Scientist: This site on an SprT-like domain-containing protein from Sporomusaceae is a largely hydrophobic stretch of helices bordered by charged side chains. How does a binder cover that oily surface while accommodating its polar rim? Our candidate is a 77-residue minibinder.

The target sequence is: MCESDTSYIYSEEQLIVLCREWQQRLRLECWEVALRIARQRDFDLKNAQGECCYTKETALATIKILDPTDYPQSPFKYDMEIVLVHELLHLHFCMFDKTEYGSLDETMMERSIDHIAKALVKLKRQSGLKAENAVMRGRYP

The starting binder is: GEEEDLSEAEKKRKMLLASLDDLIYALYTLYVEVIAADDDDDDDFEEKRRRAPKSFREFRAAYRATPEFRALLAAFQ

Predicted complex (target, then binder):
Amino acid sequence: MCESDTSYIYSEEQLIVLCREWQQRLRLECWEVALRIARQRDFDLKNAQGECCYTKETALATIKILDPTDYPQSPFKYDMEIVLVHELLHLHFCMFDKTEYGSLDETMMERSIDHIAKALVKLKRQSGLKAENAVMRGRYP
Amino acid sequence: GEEEDLSEAEKKRKMLLASLDDLIYALYTLYVEVIAADDDDDDDFEEKRRRAPKSFREFRAAYRATPEFRALLAAFQ
């Protein structure tokens, strides 16, 4: 069974820990990130699952991640970690992002960021699963 | 002038490529972790050689050829 068939739901405290780990992996430690789980009505963008607002000059960012209770009925499972990584990736490109809201260029950028976020999370989970299997076989670090 | 404009554009491109390299490196370190987690001390020499990870340069070249990388580069130029 592949992980894409599973929802990954996290508490705010768990997401904060994940955020610090991903900031380290992505070399975004210079950013101070305030993360919270938010209701749909608290998002500036309609129907957003994640939102990142930042101030380049001070390297301050706020990430909102949609509360699972507001996640719409969907054949696609809700993976809050992918949403978190997707929003963090915007900080990598914030100095270069001049795409216009709703434009084709913005859409292509968002799709590319999303594909990369999924690849990152998948690889991390694959390495974690294989490490657990090695421990189960009696190998300890 | 134009030399200053070309220098600014080249500086931005170099910064963008450096930022993309950081991202590719993050992917690479995870890729290597997957291979290391699958390592078996009982494997013989040929199996370990067959399993050896690509170098970062090889991995980066493959990633740069993807539509995802090209789309990001185009979106930020």

Colleague: The structures and binding effects here are all computed estimates, and only experiments could confirm them. The binder's first helix lays L16, L20, L23, L27 and L30 along a target surface running from F96 and F93 to L120 and L123. At the rim, binder D22 and D38 form salt bridges with target R27 and K130. The binder's fourth helix adds E68, L72 and F76. Each design is compared with the template, the best sequence so far, which is initially the starting binder.

Scientist: What happens to the binder with L to F at position 20 and D to A at position 38?

Colleague: Predicted affinity is lower. In the template, L20 touches the target's F93 and D38 pairs with its K130. Alanine cannot keep that salt bridge, and phenylalanine needs more room. However, the design has no reliable modelled pose, so its contacts are unknown, and either replacement could be responsible.

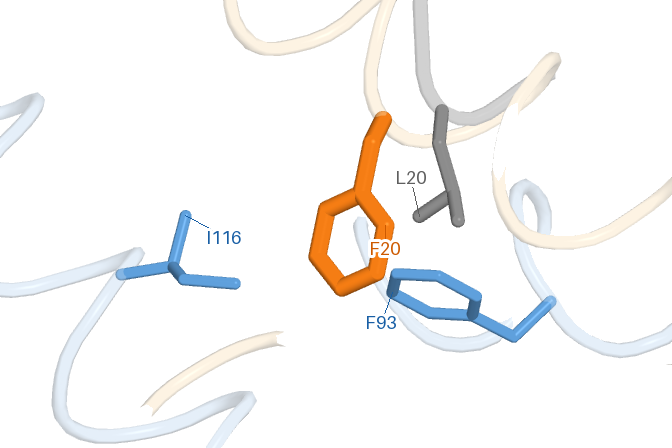
L to F at position 20 is shown near target F93 and I116, with the old side chain gray, the new one orange and target residues blue. Only one of the repeated predictions is pictured each time, with dashes for its possible hydrogen bonds; the discussion ignores those that don't recur across predictions.

Scientist: How about L to Y at position 23?

Colleague: That lowers predicted affinity. L23 sits in the middle of the first helix, against the target's L89, F93 and I116. The new binding arrangement is uncertain, but a rigid ring with a polar hydroxyl plausibly fits poorly among those hydrophobic neighbours.

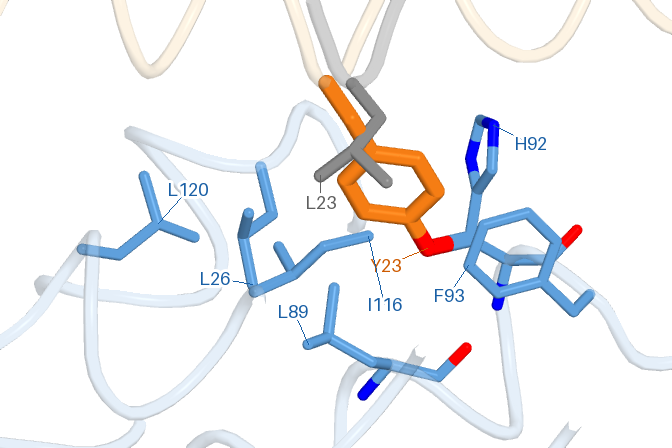
L to Y at position 23 appears with target L89, H92, F93 and I116.

Scientist: And L to F at position 23 with L to M at position 30?

Colleague: Predicted affinity is far lower. L30 normally nestles among the target's W22, L120, L123 and K124, so this design alters separate hydrophobic patches at once. It cannot be placed on the target with confidence, and the pair alone does not reveal what methionine contributes.

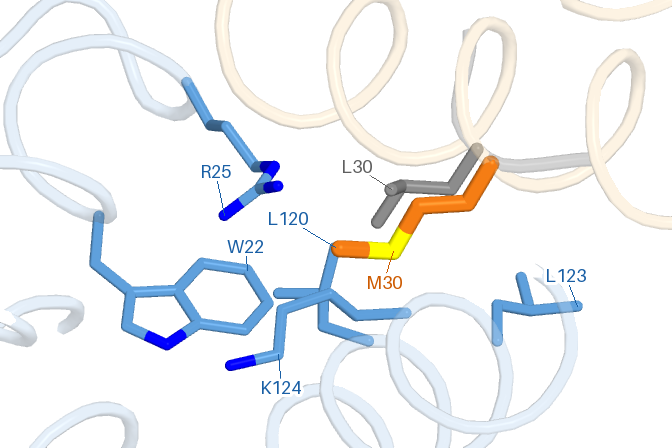
L to M at position 30 is laid onto the earlier design's pose, beside target W22, L120, L123 and K124.

Scientist: What about S to M at position 19 and L to A at position 23?

Colleague: The prediction is for lower affinity. Binder S19 hydrogen-bonds to the target's H92, including its backbone. Methionine lacks the hydroxyl for that, while alanine is probably too short to reach the surface L23 covers. Both explanations are tentative, since no dependable pose emerges.

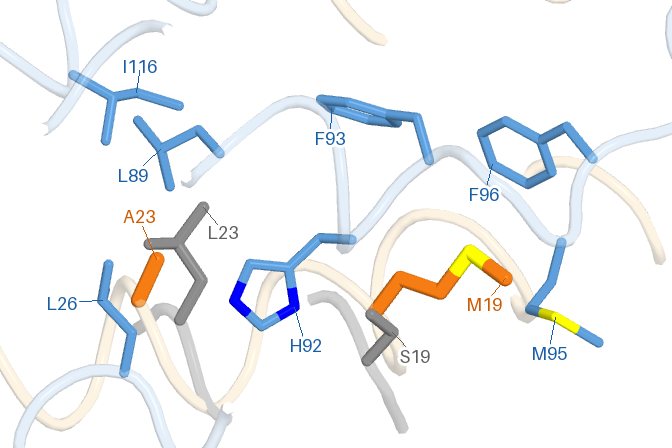
S to M at position 19 and L to A at position 23 are drawn with target L89, H92, F93 and I116.

Scientist: Suppose we take M to S at position 15 and L to M at position 27?

Colleague: Again, predicted affinity is lower. Binder M15 rests on target F96, and L27 on target A119 and L120. Serine offers little nonpolar surface, and methionine is more flexible than leucine. Either could loosen the fit, though the resulting contacts are unresolved.

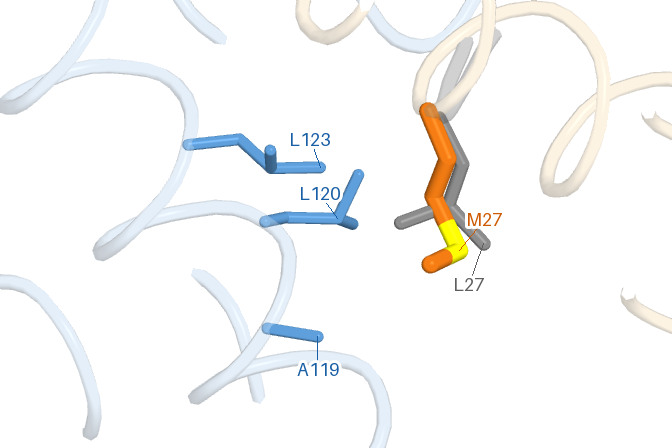
L to M at position 27 is shown beside target A119, L120 and L123.

Scientist: What does L to F at position 23 do by itself?

Colleague: It gives much lower predicted affinity, with no trustworthy pose. This replacement is therefore enough for a large loss without any change at position 30. Phenylalanine has no hydroxyl, so I infer that the space by the target's L89, F93 and I116 resists the bulk or shape of a ring.

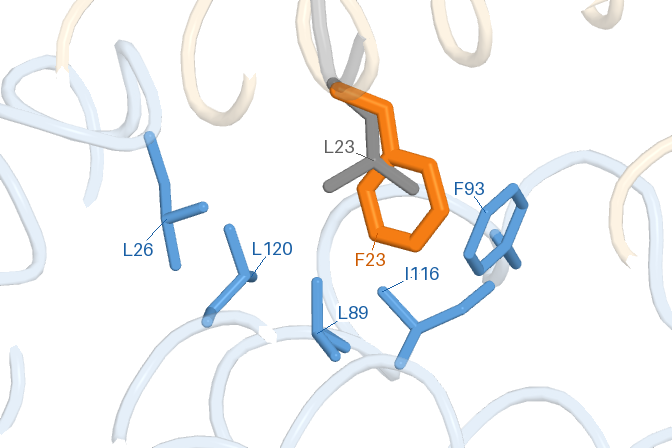
L to F at position 23 appears among target L26, L89, F93, I116 and L120.

Scientist: In the fourth helix, what about E to R at position 68?

Colleague: Affinity is predicted to be lower. E68 lies against the target's H115, and arginine reverses the charge while lengthening the side chain. A histidine neighbour may prefer the carboxylate, but where the arginine settles is unclear.

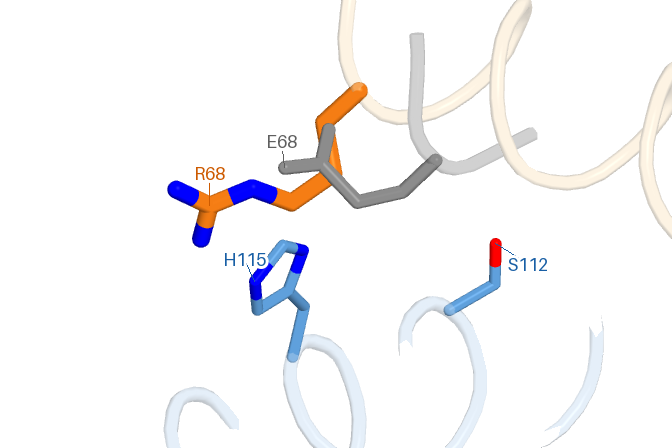
E to R at position 68 is drawn with target S112 and H115.

Scientist: And L to P at position 16 with F to L at position 76?

Colleague: This pair has lower predicted affinity. Binder L16 and F76 both contact the target's F93 and F96, and F76 also reaches its D97 and M109. Proline tends to disrupt a helix, and leucine gives up the aromatic face. With the pose in doubt, these remain only possible causes.

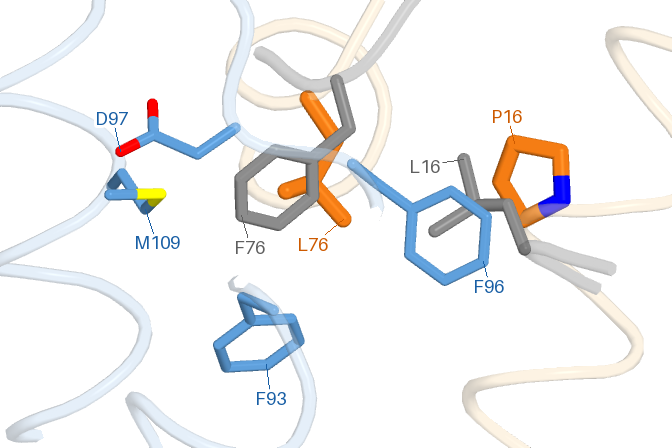
L to P at position 16 and F to L at position 76 are shown with target F93, F96, D97 and M109.

Scientist: What comes of A to I at position 75?

Colleague: Predicted affinity is much higher. Alanine only grazes the target's T99, D105 and M109, whereas isoleucine presses against its D105, M108 and M109. The larger hydrophobic group probably fills unused space beside the methionines. Nearby, binder E68 gains contact with target S112 and I116, and binder L72 trades target I116 for M109. This design becomes the template.

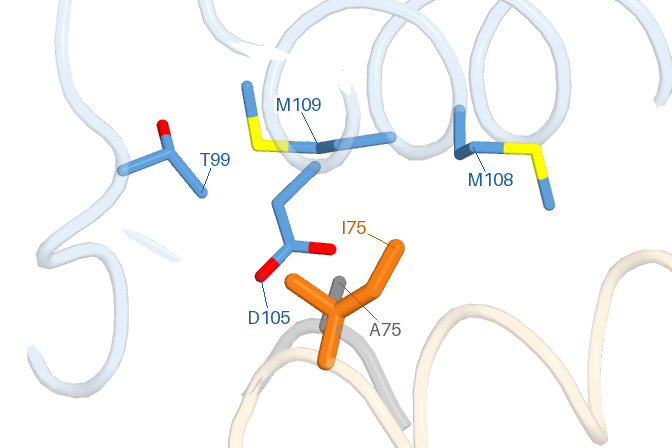
A to I at position 75 appears with target T99, D105, M108 and M109.

Scientist: On that template, what about K to R at position 12 and L to V at position 30?

Colleague: Predicted affinity is far lower. R12 adds a hydrogen bond to the backbone of target F96, but remains near the like charge of target K98. V30 keeps the target's L123 and K124 while losing its W22 and L120. Valine's shorter reach is a likely cause, although the pair does not isolate it.

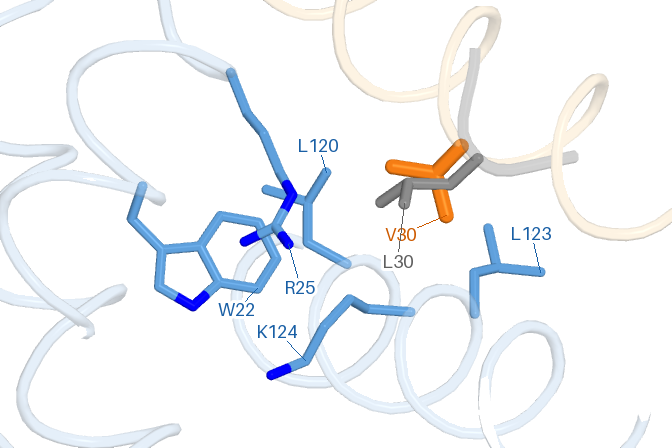
L to V at position 30 is drawn with target W22, R25, L120, L123 and K124.

Scientist: How do L to K at position 16 and F to Y at position 76 fare?

Colleague: Their predicted affinity is much lower. They bring a charge and a hydroxyl to positions that cover the target's F93 and F96. Burying polar groups without partners is costly, which may explain the loss, but the model finds no convincing placement for this binder.

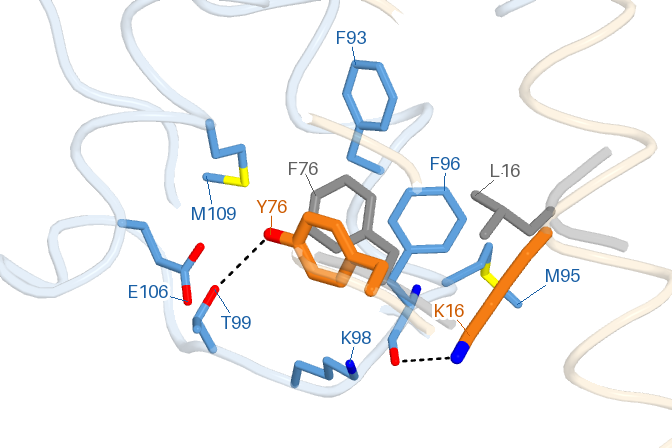
L to K at position 16 and F to Y at position 76 are shown near target F93, F96 and M109.

Scientist: What about Y to E at position 31?

Colleague: Predicted affinity is essentially unchanged. Tyrosine only brushes the target's L123, while glutamate rests against it, and binder A37 picks up target A131. Tolerance of such different chemistry suggests a peripheral position. The template keeps Y31.

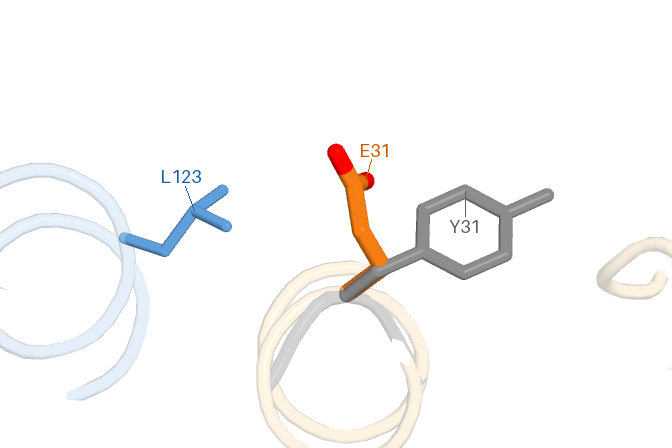
Y to E at position 31 appears beside target L123.

Scientist: And K to R at position 48?

Colleague: There is no appreciable change in predicted affinity. This position is in the binder's second helix, and neither side chain makes a lasting target contact. Hydrogen bonds shift at binder S19 and E68, with no evident net effect. The template stays as it is.

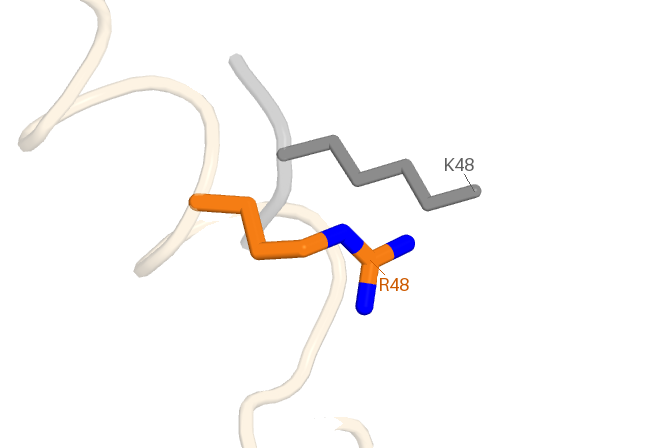
K to R at position 48 is shown with no target residue close enough to draw.

Scientist: What follows from L to M at position 23 and D to E at position 38?

Colleague: Lower predicted affinity. In the current template, L23 touches the target's L89, H92 and F93, and methionine exchanges H92 for I116. E38 preserves the salt bridge to target K130. Elsewhere, binder D39 pairs with target R137, but binder K48 approaches the like charge of K130 and binder K12 leaves target F96. These mixed changes offer no single explanation.

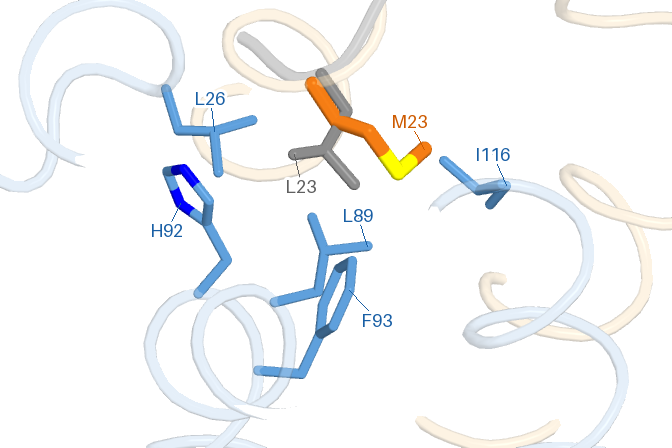
L to M at position 23 is drawn with target L89, H92, F93 and I116.

Scientist: What about M to Q at position 15 and E to Q at position 68?

Colleague: Here too, predicted affinity is lower. Q15 still touches the target's F96. Q68 stays against its S112 and H115, but loses both the I116 contact and the hydrogen bond to H115. Together with the arginine result, that suggests glutamate suits this spot, though a more polar position 15 may also matter.

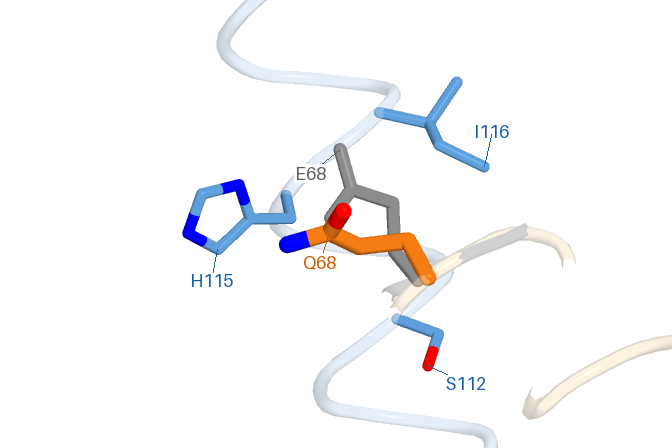
E to Q at position 68 appears with target S112, H115 and I116.

Scientist: And L to T at position 20 with L to V at position 27?

Colleague: Predicted affinity comes out far lower. T20 still meets the target's F93, while V27 keeps its L120 but loses A119. Binder E68 also loses target I116. Both new side chains are shorter and branch next to the backbone, so thinner hydrophobic coverage and a less stable helix could each contribute.

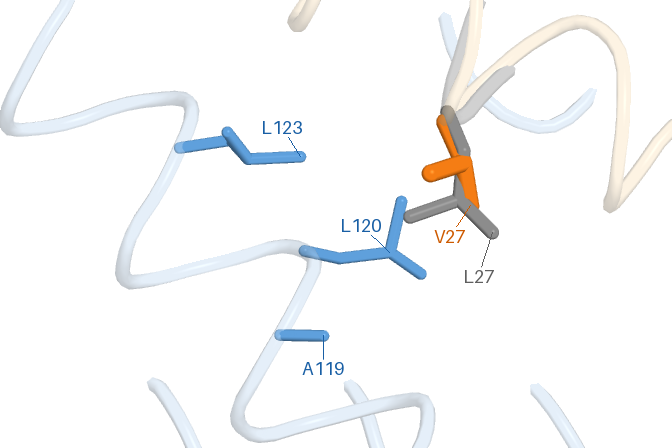
L to V at position 27 is shown with target A119, L120 and L123.

Scientist: How about S to M at position 19 and L to F at position 27?

Colleague: The computed affinity is much lower. M19 touches the target's H92, F93 and F96 but gives up the hydrogen bond to the H92 backbone. F27 adds target I116 to A119 and L120. Meanwhile, binder L16, L23 and E68 lose target F93, L89 and S112, respectively. The added bulk seems to gain local contact at its neighbours' expense.

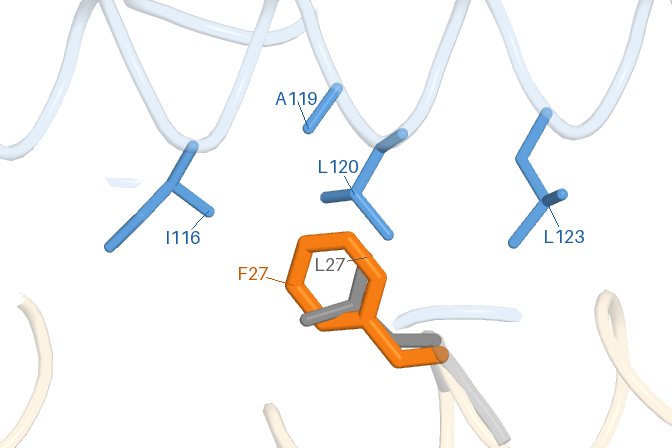
L to F at position 27 is drawn with target I116, A119, L120 and L123.

Scientist: What does L to I at position 72 do?

Colleague: It leaves predicted affinity far lower. Both isomers touch the target's F93, M109 and S112, but binder F76 now loses F93, while binder E68 gains a backbone hydrogen bond with S112. Moving the branch may disturb how the fourth helix sits, although the contacts hardly explain so large a loss.

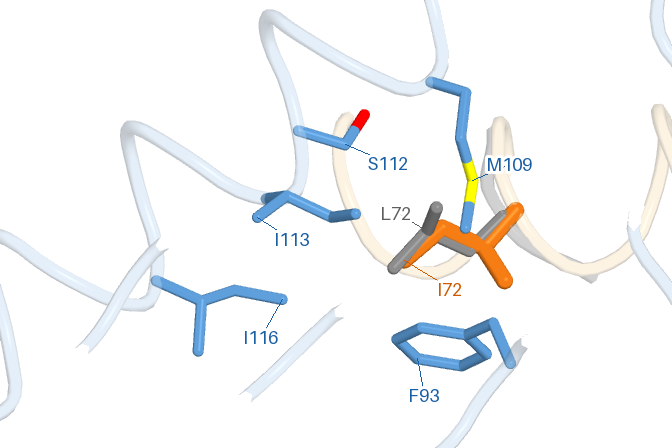
L to I at position 72 appears among target F93, M109, S112, I113 and I116.

Scientist: And L to I at position 23 with F to Y at position 69?

Colleague: Predicted affinity is higher. I23 retains leucine's contacts with the target's L89, H92 and F93. F69, in the fourth helix, touches target I116, whereas Y69 has no persistent target contact. Farther away, binder A37 gains target S127 and A131. The binder may be seated slightly differently, but the contacts do not clearly explain the gain, and neither replacement can be credited alone. Both enter the template.

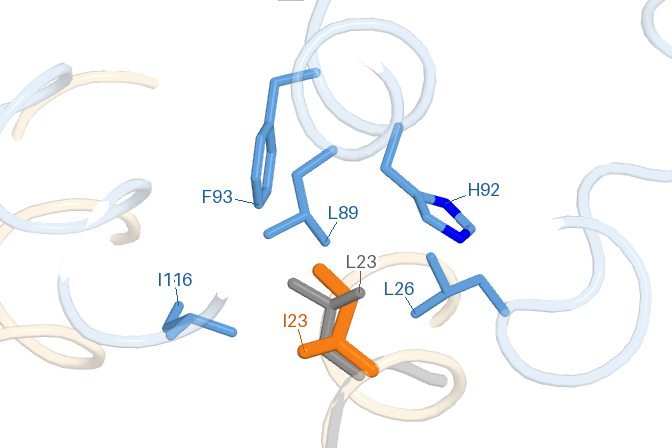
L to I at position 23 is shown with target L89, H92, F93 and I116.

Scientist: Which design is best overall?

Colleague: That one, combining A to I at position 75, L to I at position 23 and F to Y at position 69. Its predicted affinity is far higher than the starting binder's, and its interface is modelled with confidence.

Its sequence is: GEEEDLSEAEKKRKMLLASLDDIIYALYTLYVEVIAADDDDDDDFEEKRRRAPKSFREFRAAYRATPEYRALLAIFQ

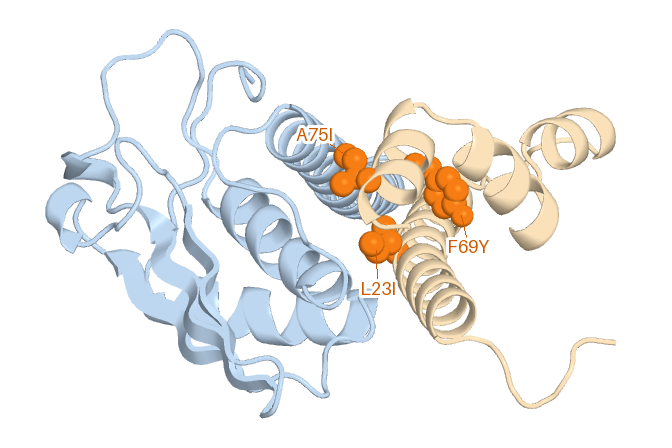
The whole final complex shows the target in pale blue and the binder in pale orange, with side chains that differ from the start as orange spheres.

Scientist: So what does this target want from a binder?

Colleague: The predictions favor closely fitted hydrophobic side chains on the binder's first and fourth helices. The clearest gain is isoleucine at position 75, against the target's M108 and M109. Position 23 suits a branched aliphatic residue, either leucine or, alongside Y69, isoleucine, while position 72 prefers leucine to its isomer.

Evidence from paired replacements also supports keeping leucine at binder positions 16, 20, 27 and 30, and M15 and F76 over the target's F96. Among polar contacts, the predictions favor binder E68 beside target H115 and, less directly, binder S19 beside target H92.

Avoid aromatic rings at position 23 and arginine at 68, and be wary of shortening the leucines or putting polar groups against the target's F93 and F96. Extra contacts alone do not ensure higher predicted affinity. Added bulk looks most useful where a small side chain leaves hydrophobic target surface uncovered.